Target, a DUF1659 domain-containing protein from Alicyclobacillaceae: MAQTTELGRVLQLQFNVGTTSKGEIKVKNHNFPHVNPNVADDDLLAVGNALADLFSMPLYQVARTDQVALSVDSSSTVSTSSSSSTNSSGQAAQSNAASGA

Starting binder, a nanobody (VHH) of 122 residues: QVQLVESGGGLVQAGASLRLSCAASGSFDDDEIGLMGWYRQAPGKQRELVAAILNREGITNYADSVKGRFTISRDRAKNMVYLQMNSLKPEDTAVYYCNFLFLRGYRAVESWGQGTQVTVSS

Folding the sequences together gives this model.
Amino acid sequence: MAQTTELGRVLQLQFNVGTTSKGEIKVKNHNFPHVNPNVADDDLLAVGNALADLFSMPLYQVARTDQVALSVDSSSTVSTSSSSSTNSSGQAAQSNAASGA
Amino acid sequence: QVQLVESGGGLVQAGASLRLSCAASGSFDDDEIGLMGWYRQAPGKQRELVAAILNREGITNYADSVKGRFTISRDRAKNMVYLQMNSLKPEDTAVYYCNFLFLRGYRAVESWGQGTQVTVSS
């Protein structure tokens, strides 16, 4: 079965910078990477709104994006000589952020 | 909570300069998401943004009324934020407040100083 692991969270400010010739909102994004995944959404929204006031563009939306890895459950120990079975360290994939809920 | 202490206010003539300082307790990492800024409130008016700097990005923004005259800066090693105010005008008269707002750990943490009076006589 697949499992997910959080790789990172980005706070994204989306600014309304006009409309397209089709009447759709043009959006310009500003990203703040490396958000702690444990921050409550209410706190993130409050900070996002405050940061947005520093930009001279009207705020369209405060958002967050989350990146997750999909993998098999390799932490279960199969009773074989699996290469990750006992002493694995230094693997970059093992430096995942906190698991997704 | 972070404690903030402003200094450098006073009474000056129009056209003069002042430098406001804001000392913060504790240190801040370069990677923390947040802002450091100066707001002001004149009698009978709403508190308004004067200048701010994004901690991580170093992007600055200024109220239109102070652009070209005021400069925000910081000294990370000393946990200081400064507001250099040049070519002061009577309409700059207000109480100036330092503000820090950061995502720290699991929470937004906001702090305000007590304020420092700036009075510009014509």
């Amino acid at each position: 079965m697949a499992q997910t692991t959080e790789l990172g969270r980005v706070l994204q400010l989306q600014f309304n910078v006009g409309t397209t010739s089709k009447g759709e909102i043009k959006v310009k994004n500003h990203n703040f990477p490396h958000v702690n995944p444990n921050v409550a959404d209410d706190d993130l929204l409050a900070v996002g709104n405050a940061l947005a006031d520093l930009f001279s563009m009207p705020l369209y939306q405060v958002a967050r994006t989350d990146q997750v890895a999909l993998s098999v459950d390799s932490s279960s120990t199969v009773s074989t000589s699996s290469s990750s079975s006992t002493n694995s360290s230094g693997q970059a994939a093992q430096s995942n952020a906190a698991s997704g809920a | 909570q972070v404690q903030l202490v402003e200094s450098g206010g006073g009474l000056v003539q129009a056209g003069a300069s002042l430098r406001l300082s804001c000392a913060a307790s504790g240190s801040f990492d370069d990677d923390e998401i947040g802002l450091m800024g100066w707001y002001r409130q004149a009698p009978g008016k709403q508190r308004e943004l004067v200048a701010a700097i994004l901690n991580r990005e170093g992007i600055t923004n200024y109220a239109d009324s102070v652009k070209g005259r005021f400069t925000i800066s910081r000294d990370r090693a000393k946990n200081m934020v400064y507001l250099q105010m040049n070519s002061l005008k009577p309409e700059d008269t207000a109480v100036y407040y330092c503000n820090f707002l950061f995502l720290r750990g699991y929470r937004a943490v906001e702090s305000w100083g007590q304020g420092t009076q700036v009075t510009v006589s014509s």

The target's site combines a largely nonpolar helical face (Asp43 to Leu54), strand residues (Leu11 and His30 to Pro33) and loop residues including Val35, Asn36, Asn38 and Phe55. The binder meets it with all three binding loops, CDR1, CDR2 and CDR3. Numbering is sequential along each chain rather than by an antibody scheme.

All structures and binding effects here are computed predictions, not laboratory measurements. Each mutant edits the binder and is compared with the reference, the best design so far.

## Mutant 1

Is Leu101 to Phe, in CDR3, a help, a hindrance or neither for binding?

Result: A predicted help, so this becomes the reference. Leucine touches only the target's Val47, whereas phenylalanine also covers Ala46 and Ala50. These small alanines probably leave room for a broad ring to lie against the helix.

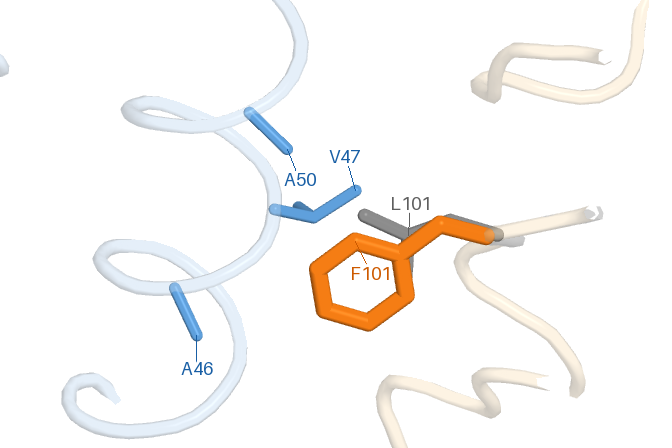
Leu101 to Phe, with the old side chain gray, the new one orange, and target Ala46, Val47 and Ala50 blue. In every panel, a dashed line is a polar contact in that particular model; the discussion ignores those that don't recur across predictions.

## Mutant 2

What is the effect of Ile33 to Leu, Gly34 to Ser and Leu103 to Val?

Result: Strongly negative in the prediction. In the reference, Ile33 meets target Phe32, Gly34 grazes target Leu51, and Leu103 rests on target Val47. The mutant cannot be placed reliably, so these modest-looking edits have no contacts to compare.

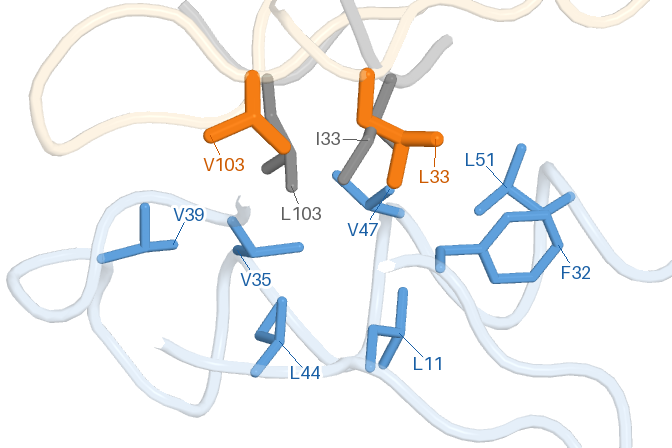
Ile33 to Leu and Leu103 to Val, with target Phe32, Val35, Val47 and Leu51.

## Mutant 3

How do Ile59 to Phe and Asn61 to Leu rate as changes to CDR2?

Result: Harmful, by the prediction. Position 59 leaves target Phe55 for His30. Leu61 still touches target Leu54, but cannot make asparagine's hydrogen bonds to the backbone of target Asp53 and Leu54. Either change could explain the loss.

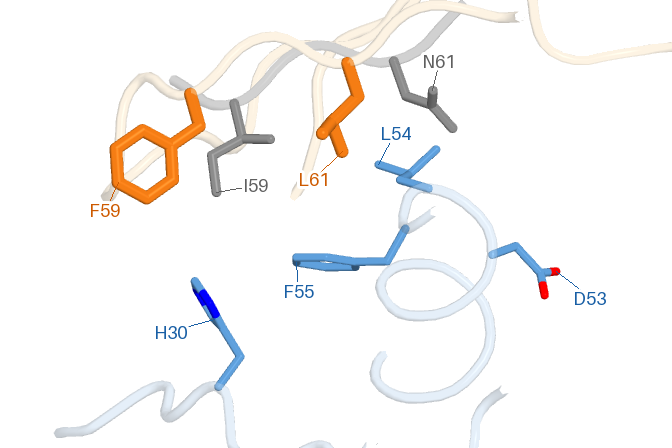
Asn61 to Leu and Ile59 to Phe, with target His30, Asp53, Leu54 and Phe55.

## Mutant 4

How would binding shift with Leu35 to Lys, in CDR1?

Result: It is predicted to weaken greatly. Leucine sits against the target's Ala50, Leu51 and Leu54, and with lysine no dependable complex emerges. Burying a charge among nonpolar side chains is the likely cost.

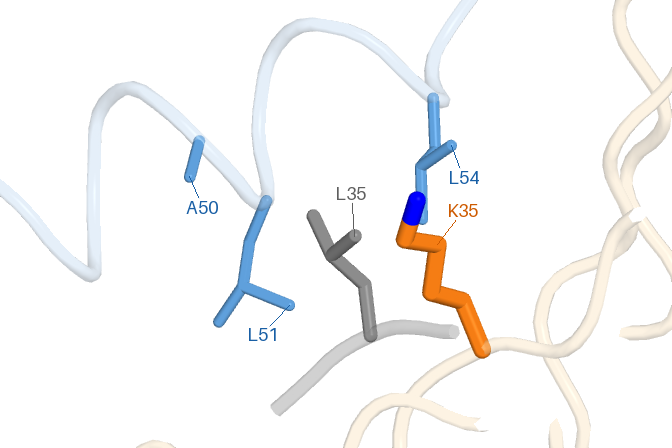
Leu35 to Lys, with target Ala50, Leu51 and Leu54.

## Mutant 5

What is the verdict on Ile53 to Met, Glu57 to Tyr and Phe102 to Tyr?

Result: A predicted hindrance. In the reference, Glu57 lies against target Phe32, Ile53 only brushes target Leu54, and Phe102 makes no lasting contact. The mutant's placement is uncertain, leaving the cause open.

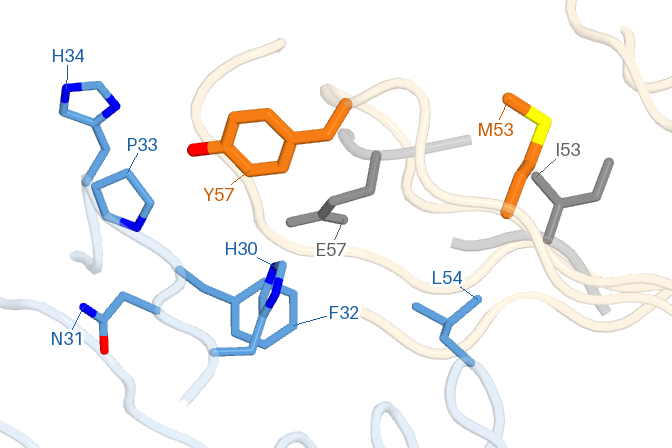
Glu57 to Tyr and Ile53 to Met, with target His30, Phe32 and Leu54.

## Mutant 6

What do Arg56 to Val and Tyr106 to Asp do for binding?

Result: Positive, as modelled, and both edits carry forward. Val56 gives up arginine's hydrogen bond to the backbone of target Pro33 and just skims Phe32. Asp106 keeps tyrosine's contact with target Asn38 but not Asn36, and binder Glu57 leaves target Phe32. These losses do not explain the gain.

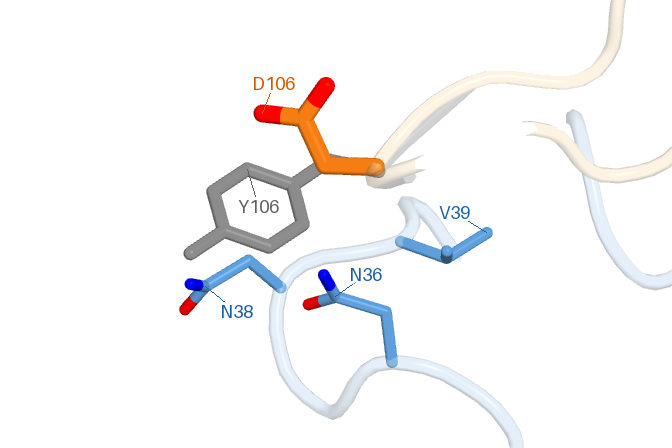
Tyr106 to Asp, with target Asn36, Asn38 and Val39, and the old binder laid onto the new pose.

## Mutant 7

How would you rate Glu32 to Asp, Leu54 to Ile and Glu110 to Asp?

Result: Predicted to be beneficial, giving a new reference. Binder Ile54 keeps leucine's partners, the target's Phe32, Leu51, Leu54 and Phe55, while neither acidic position makes steady contact. Binder Glu57 gains target His30, and binder Leu35 loses target Leu54. Isoleucine may fit this nonpolar cluster better, though its effect is not isolated.

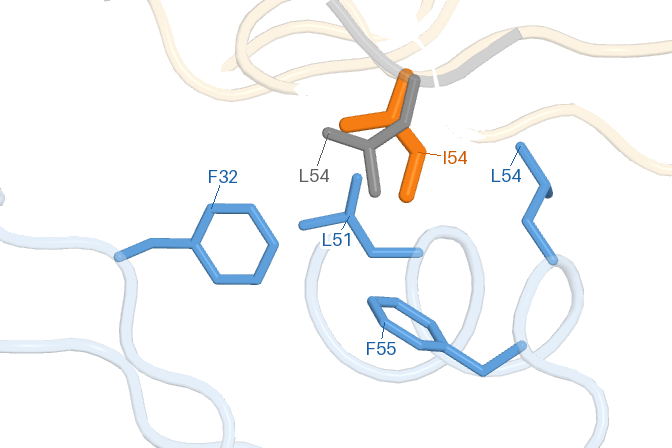
Binder Leu54 to Ile, with target Phe32, Leu51, Leu54 and Phe55.

## Mutant 8

Which way would binding move with Leu35 to Phe and Thr60 to Val?

Result: It is expected to stay about level, so the reference stands. Phe35 adds target Leu54 to Ala50 and Leu51, while position 60 loses its faint touch on that leucine. The binder shifts: its Ile33 reaches target Val35, but its Asn61 loses the hydrogen bond to target Asp53. Gains and losses may cancel.

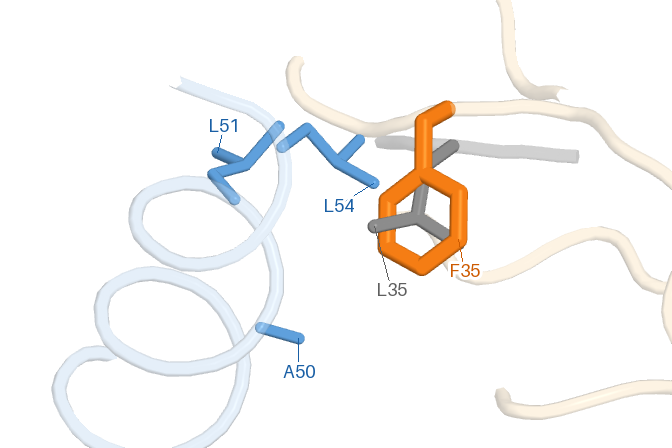
Leu35 to Phe, with target Ala50, Leu51 and Leu54.

## Mutant 9

Does Leu35 to Val help, hinder or do neither?

Result: Neither, the prediction says, and it is not adopted. Valine keeps target Ala50 and Leu51 and adds Leu54, while binder Glu57 regains target Phe32. Nonpolar character seems to matter more than size at position 35.

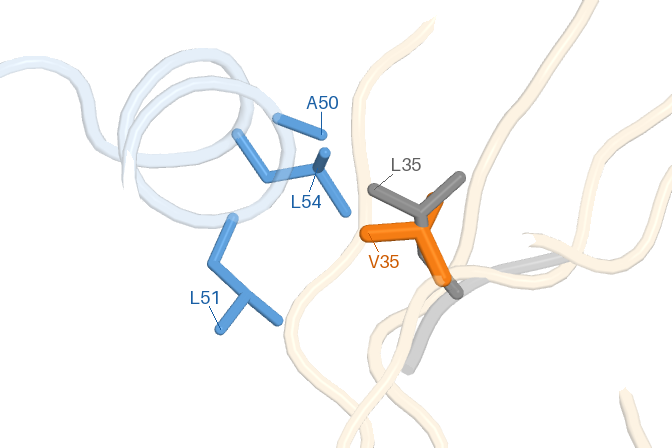
Leu35 to Val, with target Ala50, Leu51 and Leu54.

## Mutant 10

What is the effect of Leu35 to Val with Phe102 to Ala and Arg104 to Thr?

Result: Positive in the model, and all three enter the reference. Val35 makes the same contacts as in mutant 9. Ala102 now grazes target Val47, while position 104 remains without a steady partner. Binder Ile33, Glu57 and Leu103 gain target Leu51, Phe32 and Leu44, respectively. Since Val35 alone is neutral, the smaller CDR3 side chains probably contribute, perhaps by letting the loop settle closer.

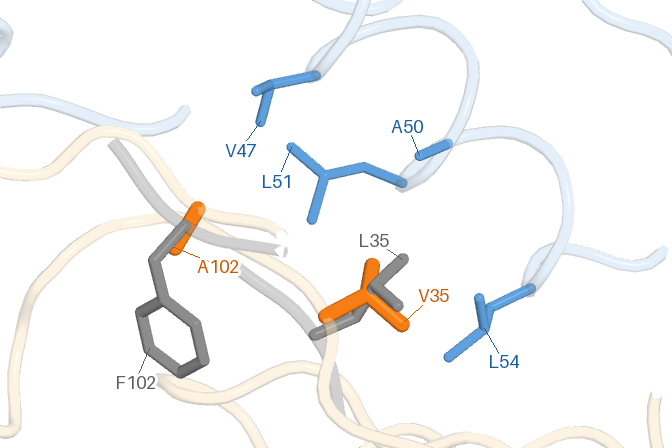
Leu35 to Val and Phe102 to Ala, with target Val47, Ala50, Leu51 and Leu54.

## Mutant 11

How do Val35 to Ile, Ile54 to Thr and Val56 to Ser rate?

Result: Neutral, as predicted, leaving the reference unchanged. Ile35 loses target Ala50, Thr54 retains only target Leu51, and Ser56 has a looser hold on target Phe32. Binder Ile33 and Glu57 also lose target Leu51 and Phe32, respectively. The contacts do not explain why so little changes.

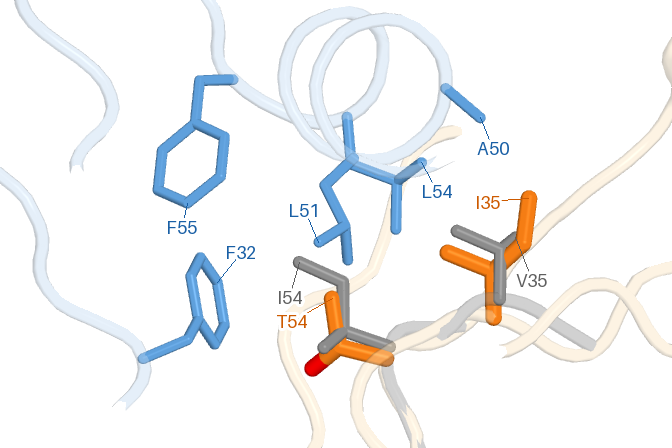
Ile54 to Thr and Val35 to Ile, with target Phe32, Ala50, Leu51, Leu54 and Phe55.

## Mutant 12

How would binding respond to Ile33 to Pro, Ile54 to Ser and Phe101 to Leu?

Result: It is predicted to weaken. Pro33 keeps target Phe32 but loses Leu51, Ser54 only skims target Leu51 and Leu54, and Leu101 loses target Ala46 and Ala50. Binder Leu103 gains target Val35 and Asp43, but binder Ala52 and Val56 lose their contacts, and Gly105 loses its backbone hydrogen bond to target Asn36. Thinner nonpolar coverage is a plausible cause.

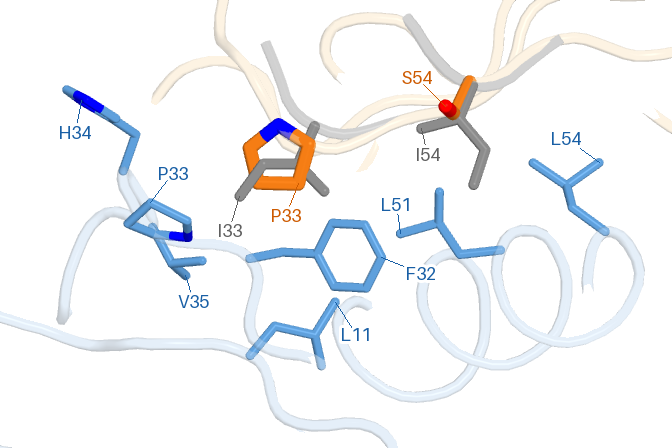
Ile33 to Pro and Ile54 to Ser, with target Phe32, Leu51 and Leu54.

## Mutant 13

Are Ile53 to Tyr, Ile59 to Trp and Leu103 to Phe a help or a hindrance?

Result: A hindrance, as computed. Position 53 still only brushes target Leu54, and Trp59 keeps target Phe55 but loses Leu54. Phe103 adds target Leu11, Val35 and Val39 to Leu44 and Val47. Touching more residues evidently need not mean a better fit.

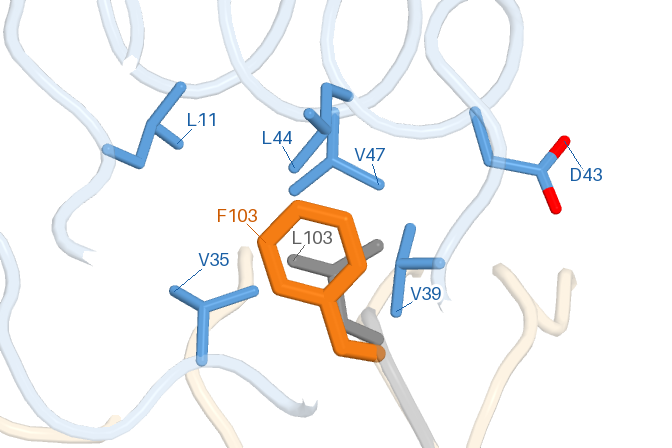
Leu103 to Phe, with target Leu11, Val35, Val39, Leu44 and Val47.

## Mutant 14

What do Val56 to Ile and Phe101 to Leu do for binding?

Result: The predicted effect is negative. Ile56 meets target Phe32 as valine does, while Leu101 gives up target Ala46 and Ala50, keeping Val47. This mirrors mutant 1 and makes the lost ring the likelier cause.

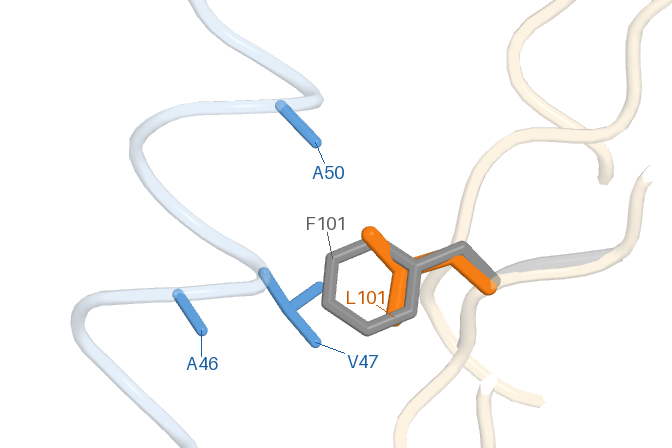
Phe101 to Leu, with target Ala46, Val47 and Ala50.

## Mutant 15

How would you rate Ile33 to Tyr, Ile59 to Phe and Leu103 to Phe?

Result: Very harmful, by the prediction. Tyr33 keeps target Phe32, trades Leu51 for Pro33 and Val35, and hydrogen-bonds to the Pro33 backbone. Phe59 swaps target Leu54 for His30, and Phe103 spreads as in mutant 13. Binder Ile54, Val56 and Glu57 all lose target Phe32, suggesting that the added bulk displaces CDR2.

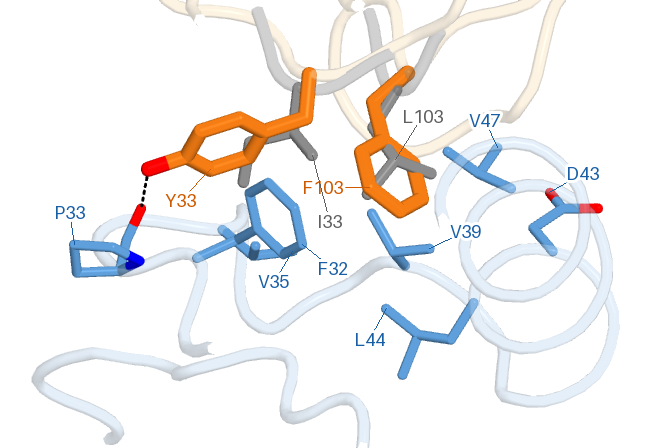
Leu103 to Phe and Ile33 to Tyr, with target Phe32, Pro33, Val35, Leu44 and Val47.

## Mutant 16

How would binding shift with Thr60 to Ala, Leu103 to Asn and Gly105 to Leu?

Result: It is expected to weaken sharply, and no trustworthy pose is found. In the reference, Thr60 grazes target Leu54, Leu103 covers target Leu44 and Val47, and Gly105's backbone hydrogen-bonds to target Asn36. Asparagine may suit that nonpolar patch poorly, and replacing flexible glycine may strain the loop.

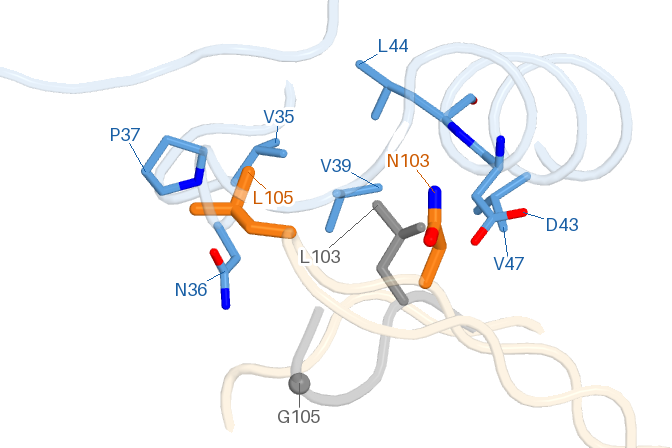
Leu103 to Asn and Gly105 to Leu, laid onto the reference's pose, with target Asn36, Leu44 and Val47.

## Mutant 17

What is the verdict on Ile54 to Leu, Gly58 to Asp and Phe101 to Leu?

Result: A hindrance in the model. Position 54 keeps its partners and position 58 still has no steady one. Leu101 again loses target Ala46 and Ala50, a likely contributor. Binder Val35 also loses target Ala50, and binder Glu57 loses target Phe32.

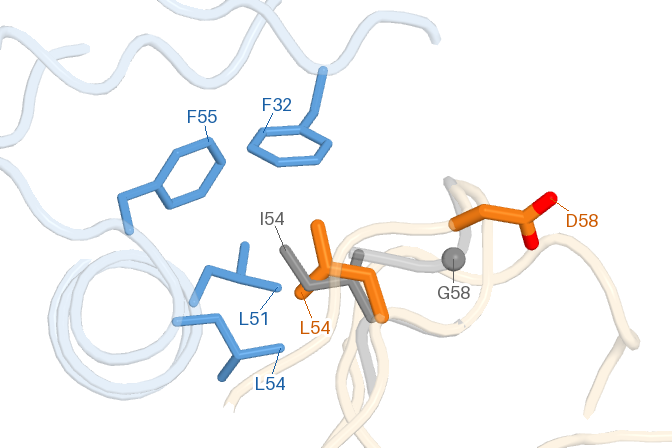
Binder Ile54 to Leu and Gly58 to Asp, with target Phe32, Leu51, Leu54 and Phe55.

## Mutant 18

What is the effect of Ile33 to Phe, Phe101 to Leu and Leu103 to Phe?

Result: Strongly negative, as predicted. In the reference, Ile33 bridges target Phe32 and Leu51, while Phe101 and Leu103 cover the target's helix around Val47. The mutant has no reliable placement. Crowding at positions 33 and 103 may compound the loss of the ring at 101.

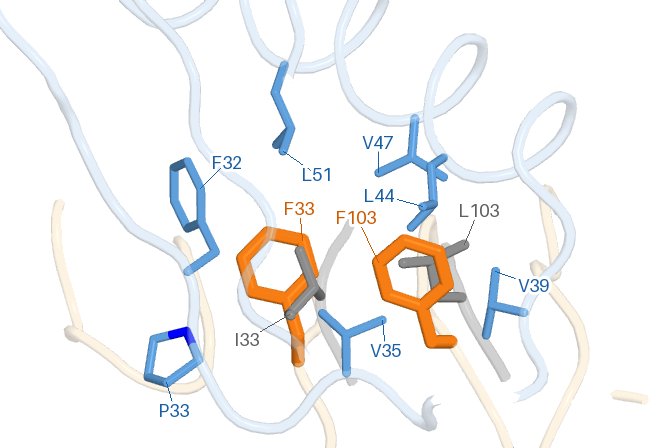
Leu103 to Phe and Ile33 to Phe, with target Phe32, Leu44, Val47 and Leu51.

## What this target wants

The best design is mutant 10, which carries the edits of mutants 1, 6 and 7 as well as its own. It is predicted to bind far better than the start, with a confidently modelled interface.

Final sequence: QVQLVESGGGLVQAGASLRLSCAASGSFDDDDIGVMGWYRQAPGKQRELVAAIINVEGITNYADSVKGRFTISRDRAKNMVYLQMNSLKPEDTAVYYCNFFALTGDRAVDSWGQGTQVTVSS

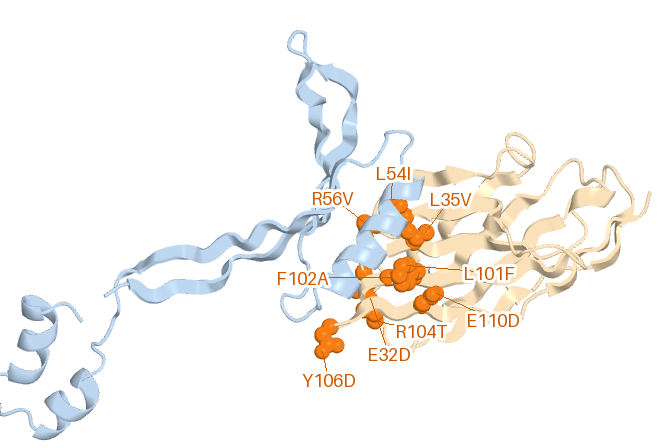
The final complex, with the target pale blue, the binder pale orange, and side chains that differ from the start as orange spheres.

The predictions favor close nonpolar coverage of the target's helix and neighboring Phe32 and Phe55. The clearest preferences are phenylalanine at binder position 101, over target Ala46, Val47 and Ala50, and a nonpolar residue at binder position 35, where valine and leucine perform alike.

They also favor binder Ile33, Ile54, Ile59 and Leu103, although these are tested only in combinations and threonine is tolerated at 54 in one. Around this core, the best design keeps hydrogen bonds from binder Glu57 to target His30, Asn61 to the target's Asp53 backbone, and the Gly105 and Ala108 backbones to target Asn36 and Asp43. Smaller side chains at binder positions 56, 102, 104 and 106 accompany predicted gains.

The predictions argue against lysine at binder position 35 and a return to leucine at 101. Every mutant with an aromatic ring at binder position 33, 59 or 103 also fares worse, even when the ring reaches more of the target.